# Nanobody substitutions against a DUF3572 domain-containing protein

The target was a DUF3572 domain-containing protein from Sphingomonadales.

Target sequence: MRPEHPDGKQQAPANGEEAGTLALMALAWTLNDERRAERLLALTGLDADALRAGIGNPATLRAVLEFLADHEPDLIGCADALGIEPTALVAARWELGR

Starting nanobody (numbered sequentially, not by an antibody scheme): QVQLQESGGGLVQAGGSLRLSCAASGTIFSGYITGWYRQAPGKEREFVATIFFDDKPAYADSVKGRFTISRDNAKNTVYLQMNSLKPEDTAVYYCAVIRLDGGFRAYWGQGTQVTVSS

Predicted starting complex, target first:
């Protein structure tokens, strides 16, 4: 059971498609800062071609969320920028892993 | 040298509409991640909308259903259609492109002011 917001928005994704969308937004946020993006690529082992090929791949999107989940300042910064709770990003990771 | 130029901002009444444009030189938008961000006075720059390699869009919850991002690759231009504008949409809007060529780098425009009055 998931809580519902008066605005019609959920804090956590209800399914894999919603989780994938959150991961894509998180990816875009991560890549718009040069140093953060370099850390993402270095820690995940993904390069630019792999990101392009894998943008619809749950495993690739999960790797982005795992990167954020392991780096609390980035997790909080991403959630603030997206207007969601940090737990929504963590839930999205679980959805893409299952 | 990459240059991005936003246009289409201005003053509009609440409930109104604006269409922002971002034209690029020195790079192309096709094949890269592009998007719009905004910054209100005294606040951090926040995500608004992005369009990915496959032209699929994603939006911040606060603008979903009201804003539409699109890309015209022939004109090398990205757009943000903003409908049902609210005073809290008042901000400087920036476009950005994220290049992933061997390393990567984000490039930003100078911004265009949007002011929504009641």
């Amino acid at each position: 059971m998931r809580p519902e917001h008066p605005d019609g928005k959920q804090q956590a994704p209800a399914n894999g498609e919603e989780a994938g969308t959150l991961a894509l937004m998180a990816l875009a946020w991560t890549l718009n800062d040069e140093r953060r993006a370099e850390r993402l690529l270095a820690l995940t082992g993904l390069d630019a071609d792999a990101l392009r090929a894998g943008i619809g791949n749950p495993a690739t999107l999960r790797a982005v969320l795992e990167f954020l989940a392991d780096h609390e300042p980035d997790l909080i910064g991403c959630a603030d920028a997206l207007g969601i709770e940090p737990t929504a990003l963590v839930a999205a990771r679980w959805e893409l892993g299952r | 040298q990459v240059q991005l130029q936003e246009s289409g901002g201005g003053l509009v009444q609440a409930g109104g509409s604006l269409r922002l444009s971002c034209a690029a030189s020195g790079t192309i938008f096709s094949g890269y991640i592009t998007g719009w961000y905004r910054q209100a006075p005294g606040k951090e720059r926040e995500f608004v909308a992005t369009i990915f390699f496959d032209d699929k869009p994603a939006y911040a919850d606060s603008v979903k259903g009201r804003f539409t991002i699109s890309r015209d690759n022939a004109k090398n231009t990205v757009y943000l259609q903003m409908n049902s504008l609210k005073p809290e949409d008042t901000a400087v809007y920036y476009c950005a492109v994220i290049r992933l060529d061997g390393g990567f780098r984000a490039y930003w425009g100078q911004g265009t002011q949007v002011t929504v009055s009641s």

All structures and binding outcomes here are predictions, and none was tested experimentally.

## 1. I33M

The I33M design came out behind the starting nanobody in the prediction. In CDR1, Ile33 had only grazed target Ala28 and Leu31. Methionine is also hydrophobic, though longer and more flexible. The variant could not be placed reliably on the target, so its contacts offered no explanation.

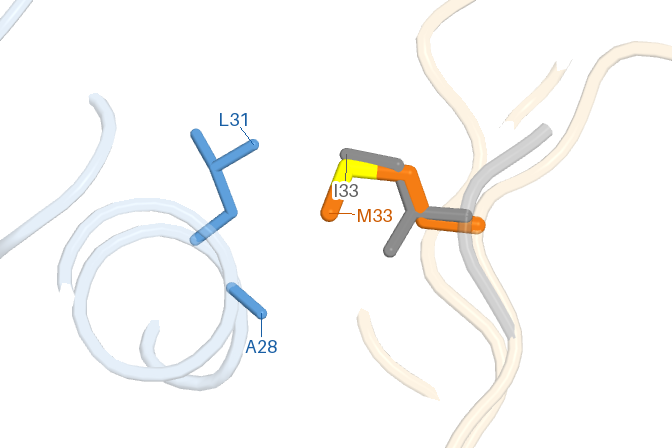
Close-up of I33M with target Ala28 and Leu31, showing the old side chain in gray, the new one in orange and target residues in blue. Only one of the repeated predictions is pictured each time, with dashes for its possible hydrogen bonds; only those that persist from model to model count as bonds in the text.

## 2. G31I/F53Y/F104L

G31I/F53Y/F104L underperformed the starting design in silico. The backbone of Gly31 had hydrogen-bonded to target Arg52, Phe53 in CDR2 had rested against target Arg52 and Ile55, and Phe104 in CDR3 had covered target Leu31, Ala37 and Leu41. With all three changed and no dependable pose, the loss could not be assigned to one substitution.

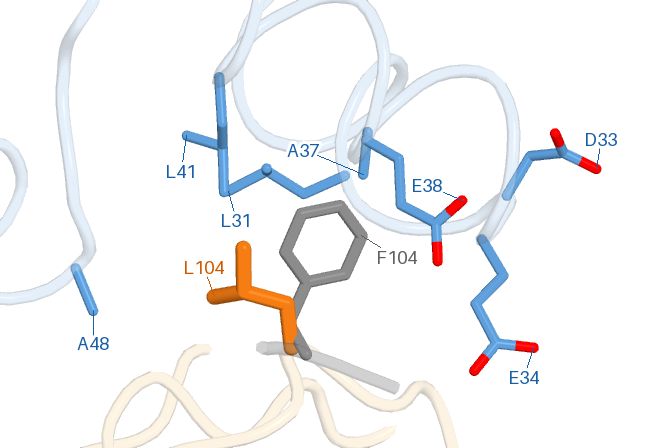
F104L overlaid on the earlier design's pose, with target residues including Leu31, Ala37 and Leu41.

## 3. D101R

Computed binding went down with D101R. Asp101 in CDR3 had formed a salt bridge with target Arg52. The variant's placement was uncertain, but reversing the charge plausibly turned that attraction into repulsion.

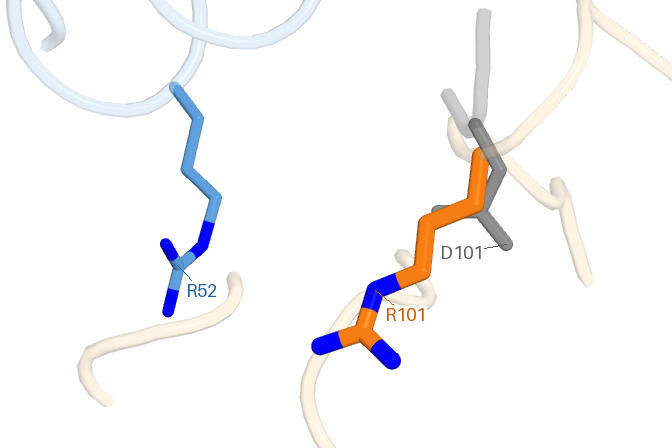
D101R shown with target Arg52.

## 4. L100Y/F104N/R105I

The calculation strongly disfavored L100Y/F104N/R105I and gave no trustworthy pose. In CDR3, Leu100 had contacted target Ala48, Phe104 had covered the target's Leu31/Ala37/Leu41 patch, and Arg105 had brushed target Glu34. Polar asparagine seemed a poor match for that hydrophobic patch, although its effect was not isolated.

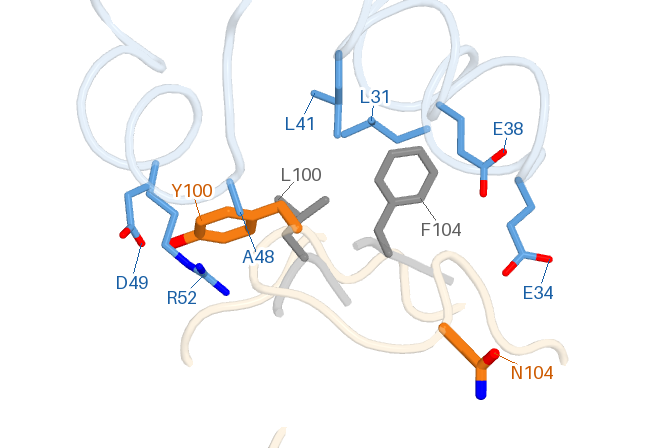
F104N and L100Y overlaid on the earlier design's pose, with target residues including Leu31, Leu41, Ala48 and Arg52.

## 5. Y32Q/I33N

With Y32Q/I33N, the nanobody was much less likely to bind, by the model. Tyr32 had lain at the edge of target Arg52, and Ile33 near target Ala28 and Leu31. No reliable complex emerged. Despite their light contacts, these CDR1 residues may have supported the loop in a way that two polar amides could not.

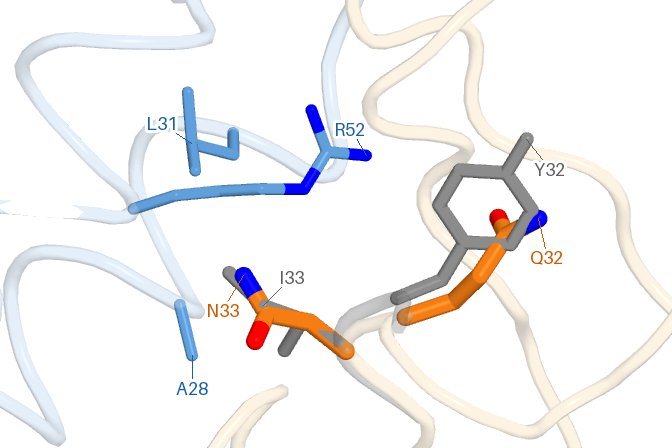
I33N and Y32Q overlaid on the earlier design's pose, with target Ala28, Leu31 and Arg52.

## 6. F52Y

F52Y fell behind the starting design in the prediction. Phe52 in CDR2 had sat against the nonpolar target residues Leu24, Ala28 and Ile55. The variant's pose was unresolved, but the added hydroxyl may have been hard to accommodate without a hydrogen-bonding partner.

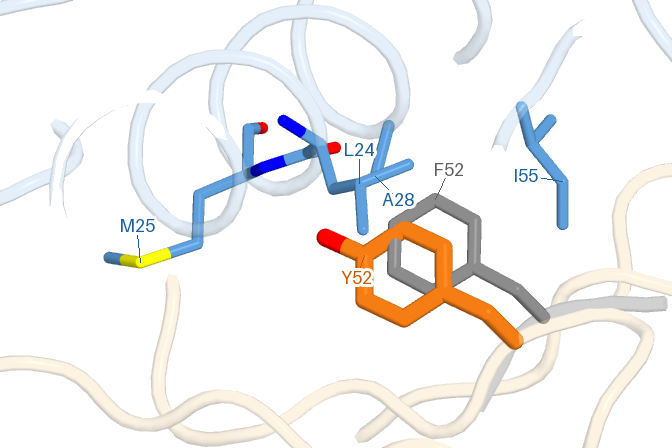
F52Y shown with target Leu24, Met25, Ala28 and Ile55.

## 7. G31K

G31K lowered computed binding. Gly31 had bonded to target Arg52 through its backbone, and the variant had no well-defined placement. A side chain here may have restricted the CDR1 conformation needed for that bond, which would also fit the earlier design containing Ile31.

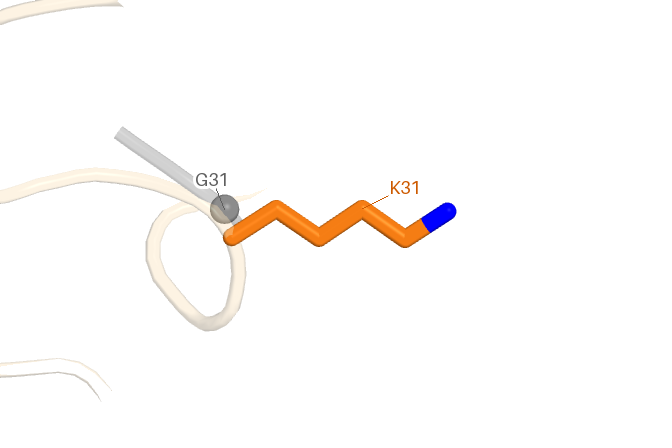
Close-up of G31K, with no target residue near enough to be drawn.

## 8. R105F

R105F underperformed in silico, leaving the starting design as the current lead. Arg105 had made only marginal contact with target Glu34. Phenylalanine offered that acidic residue no polar partner, but without a credible pose the cause remained unclear.

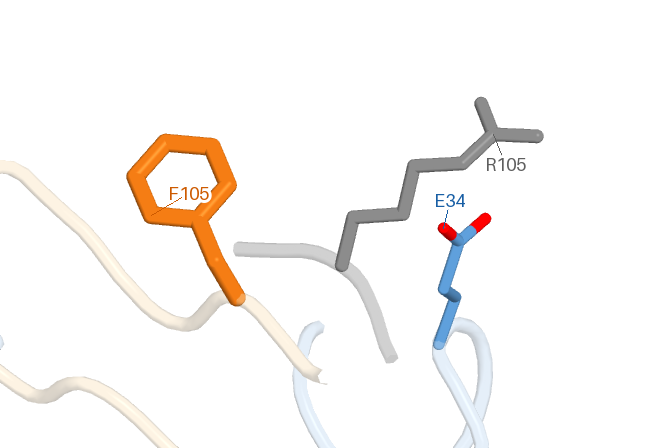
R105F shown with target Glu34.

## 9. K56R/F104V

K56R/F104V came out far ahead in the prediction and became the current lead. In CDR2, Lys56 had made no lasting contact, whereas Arg56 just reached target Leu24 and Ile55. Val104 kept the contacts of Phe104 with target Leu31 and Ala37 but lost Leu41. These modest changes did not explain so large a gain, and neither substitution was tested alone.

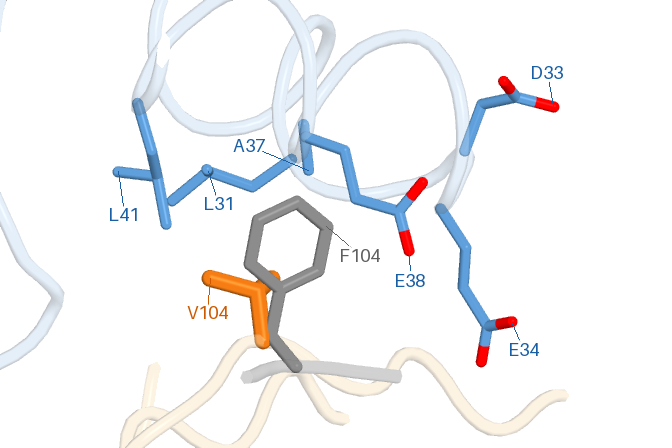
F104V shown with target residues including Leu31, Ala37 and Leu41.

## 10. F53M/Y59F/V104G

Computed binding dropped sharply with F53M/Y59F/V104G, and the complex could not be modelled with confidence. In the current lead, Phe53 lay against target Arg52 and Ile55, Tyr59 skimmed target Met25, and Val104 met target Leu31 and Ala37. Losing both the ring at 53 and the side chain at 104 may have removed too much hydrophobic contact.

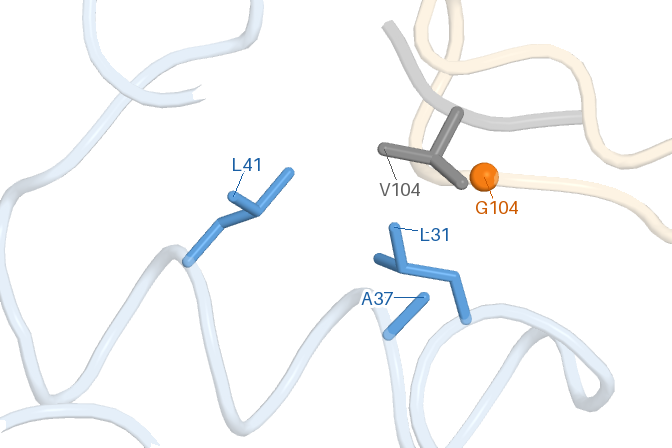
V104G shown with target Leu31, Ala37 and Leu41.

## 11. Y32N/V104L/R105H

Y32N/V104L/R105H was heavily disfavored relative to the current lead. Asn32 lacked the faint contact of Tyr32 with target Arg52, and Leu104 met target Leu41 instead of Leu31 and Ala37. His105 hydrogen-bonded to target Glu34, which Arg105 had leaned against, and framework Tyr37 gained contact with target Asn32. These additions apparently did not offset the changes at binder positions 32 and 104.

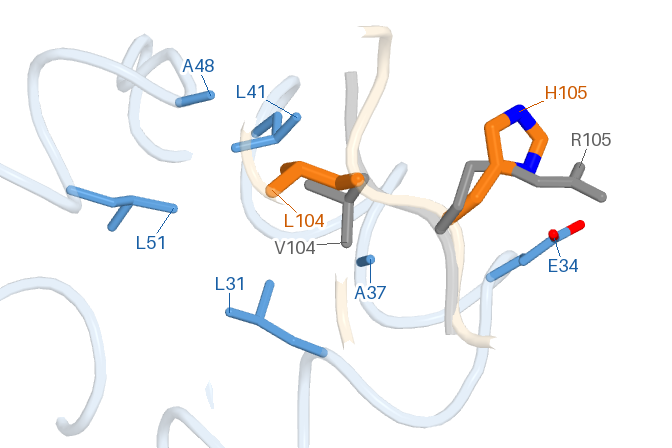
V104L and R105H shown with target residues including Leu31, Glu34, Ala37 and Leu41.

## 12. F52I/D54W

The model rated F52I/D54W far less likely to bind than the current lead. Phe52 had rested on target Leu24, and Asp54 had lightly touched target Ile55. No dependable pose was found. Either losing the flat ring or adding a bulky indole nearby could have disturbed the fit of CDR2.

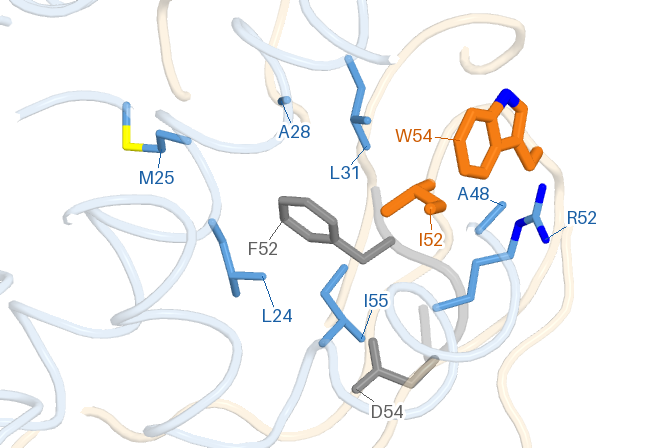
F52I and D54W shown with target residues including Leu24, Ala28 and Ile55.

## 13. I33M/T34V/R105S

I33M/T34V/R105S outperformed the current lead in silico and replaced it. Met33 settled against target Ala28, which Ile33 had only grazed. Binder residue 34 made no persistent target contact as either threonine or valine, and Ser105 gave up the arginine's contact with target Glu34. Because I33M alone had lowered computed binding in the starting design, any benefit from methionine probably depended on the other substitutions present.

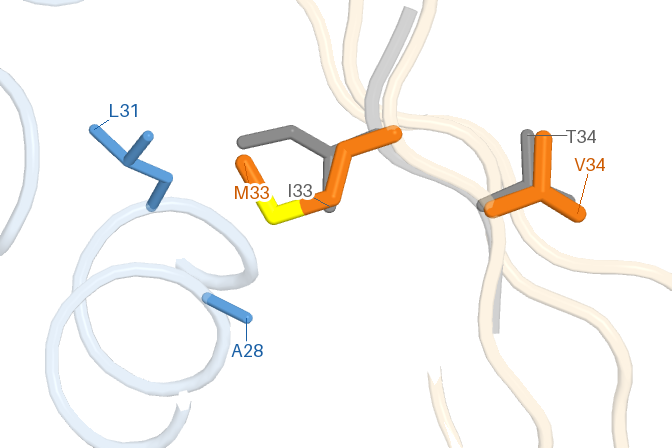
I33M and T34V shown with target Ala28 and Leu31.

## 14. I98V

Computed binding went up with I98V, which was carried forward. The shorter CDR3 side chain kept target Leu31 and Asn32 but released Ala28. Elsewhere, Met33 gained target Leu31, Arg56 gained target Leu24, and Leu100 lost target Leu31 while forming a backbone hydrogen bond to target Arg52. Removing one methyl group may have let the surrounding loops seat better.

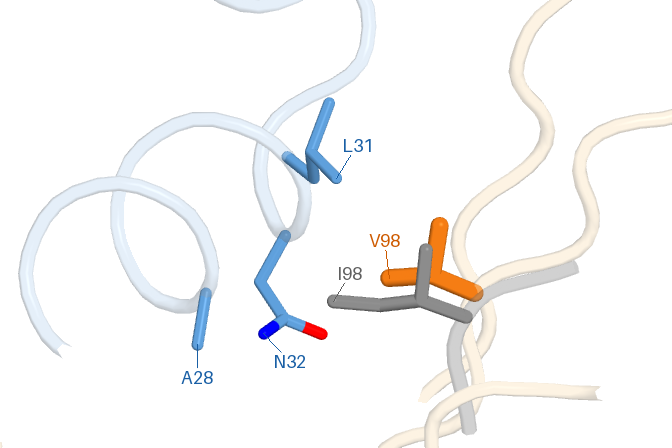
I98V shown with target Ala28, Leu31 and Asn32.

## 15. T50V/V98L

T50V/V98L finished far behind the current lead in the prediction. The weak contact of CDR2 residue 50 moved from target Ala28 to Met25, and Leu98 gained target Ala28 but lost Asn32. Met33, Asp54 and Arg56 lost contact with target Leu31, Ile55 and Leu24, respectively. Leu100 regained target Leu31 and the Gly102 backbone bonded to target Asp49, but Asp101 came close to that same negative charge. The larger residue at 98 may have shifted the loops, although T50V could also have contributed.

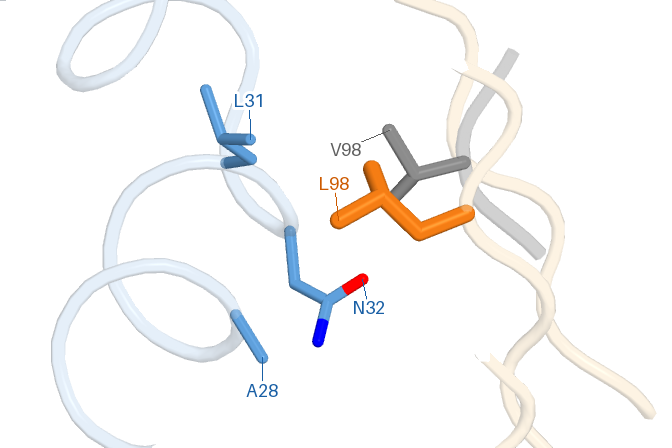
V98L shown with target Ala28, Leu31 and Asn32.

## 16. A106G

A106G caused a large fall in computed binding. Ala106 in CDR3 had nestled against target Asn32 and hydrogen-bonded through its backbone to target Glu34. Gly106 kept neither interaction, and Arg56 lost target Leu24. The methyl group probably both supplied contact and steadied the backbone for bonding.

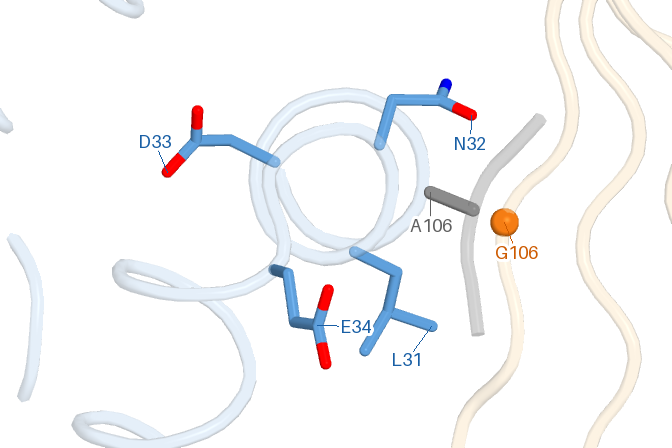
A106G shown with target Leu31, Asn32, Asp33 and Glu34.

## 17. F53Y/V97A/V98D

F53Y/V97A/V98D performed much worse than the current lead in silico. Tyr53 kept target Arg52 and Ile55 but lost Leu31. Ala97 and Asp98 both lost contact with target Asn32, leaving the aspartate against hydrophobic target Leu31. Leu100 picked up that leucine as Val104 lost it, and Arg56 left target Leu24. Burying a charge at 98 was a plausible, though not isolated, cause.

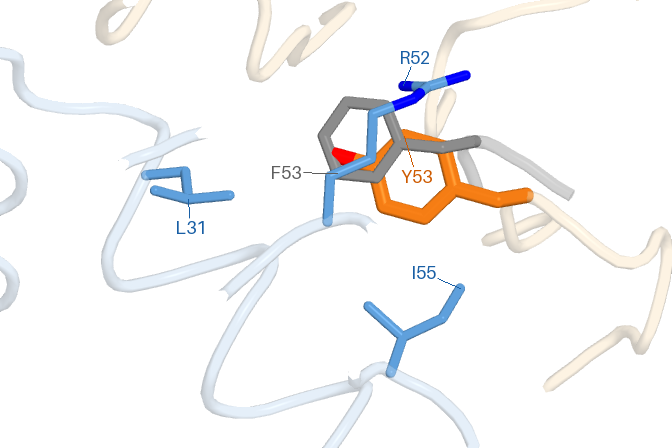
F53Y shown with target Leu31, Arg52 and Ile55.

## 18. F53W

The calculation favored F53W, which became the current lead. Trp53 retained the contacts with target Leu31, Arg52 and Ile55 and added a hydrogen bond to the Arg52 backbone. Nearby, Phe52 gained target Leu27 and Ile55, and Arg56 gained Ile55, while Ala58 lost target Met25 and Val104 lost target Leu41. The indole likely helped by pairing a broad nonpolar face with a suitably placed hydrogen-bond donor.

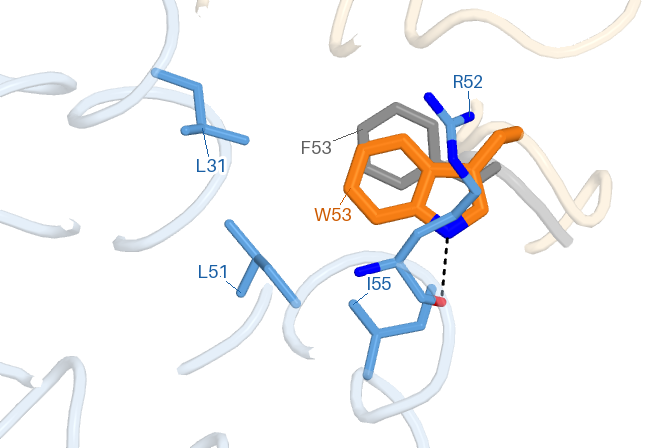
F53W shown with target Leu31, Leu51, Arg52 and Ile55.

## 19. W53S

W53S left the nanobody far less likely to bind, by the model. Ser53 lost target Leu31 and the hydrogen bond, and only skimmed target Arg52 and Ile55. Phe52 lost target Leu27 and Ile55, and Thr50 lost target Ala28. New contacts from Met33, Ala58 and Val104 to target Leu27, Met25 and Leu41, respectively, did not compensate. A large ring at 53 thus appeared to anchor CDR2.

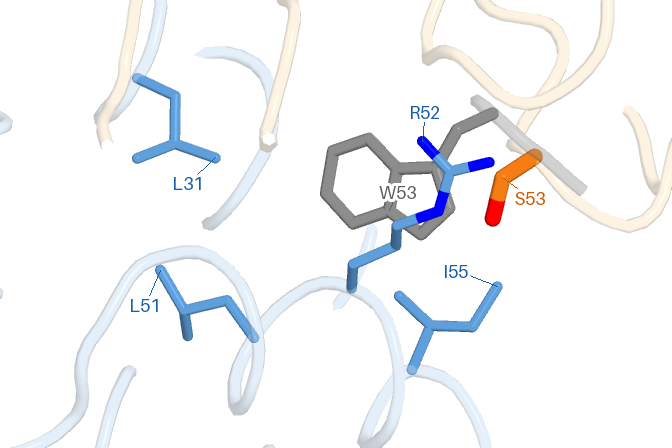
W53S shown with target Leu31, Leu51, Arg52 and Ile55.

## Final design and target preferences

The best design overall was design 18, carrying I33M/T34V/F53W/K56R/I98V/F104V/R105S. It came out far ahead of the starting nanobody in the prediction, with a confidently modelled interface.

Final sequence: QVQLQESGGGLVQAGGSLRLSCAASGTIFSGYMVGWYRQAPGKEREFVATIFWDDRPAYADSVKGRFTISRDNAKNTVYLQMNSLKPEDTAVYYCAVVRLDGGVSAYWGQGTQVTVSS

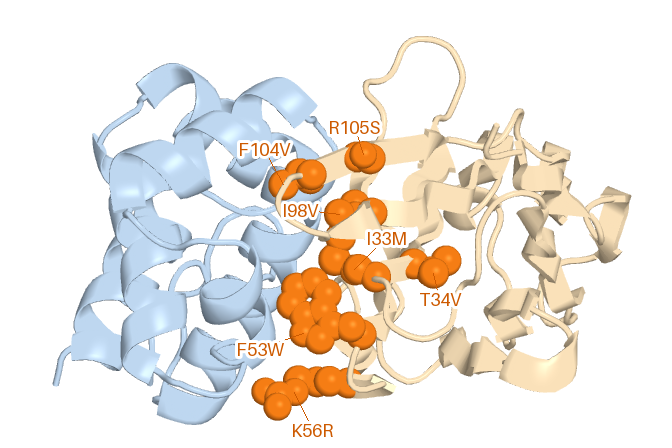
The final complex, with the target in pale blue, the binder in pale orange and side chains that differ from the start as orange spheres.

The predictions favored aromatic CDR2 residues on this largely helical, hydrophobic surface. Phe52 covered target Leu24, Leu27, Ala28 and Ile55, while Trp53 spanned target Leu31, Arg52 and Ile55 and bonded to the Arg52 backbone. Arg56 flanked them, contacting target Leu24 and bonding to the Ile55 backbone. In CDR1, Gly31 bonded to target Arg52, and Met33 met target Ala28 and Leu31 but was favored only in combination.

In CDR3, the calculation mostly preferred compact nonpolar side chains: Val98 at target Leu31 and Asn32, Ala106 at target Asn32 with a backbone bond to Glu34, and, on less direct evidence, Val104 at target Ala37. Leu100 lay against target Ala48, Leu51 and Arg52. The framework contacts were never varied: Phe47 engaged target Met25, Ala81 and Leu82, while Tyr37 and Trp108 met target Asn32.

Individually, the predictions disfavored lysine at binder position 31, tyrosine at 52, serine at 53, arginine at 101, phenylalanine at 105 and glycine at 106. Combined substitutions also suggested avoiding polar amides at 32 and 33, leucine or aspartate at 98, and glycine, asparagine or leucine at 104.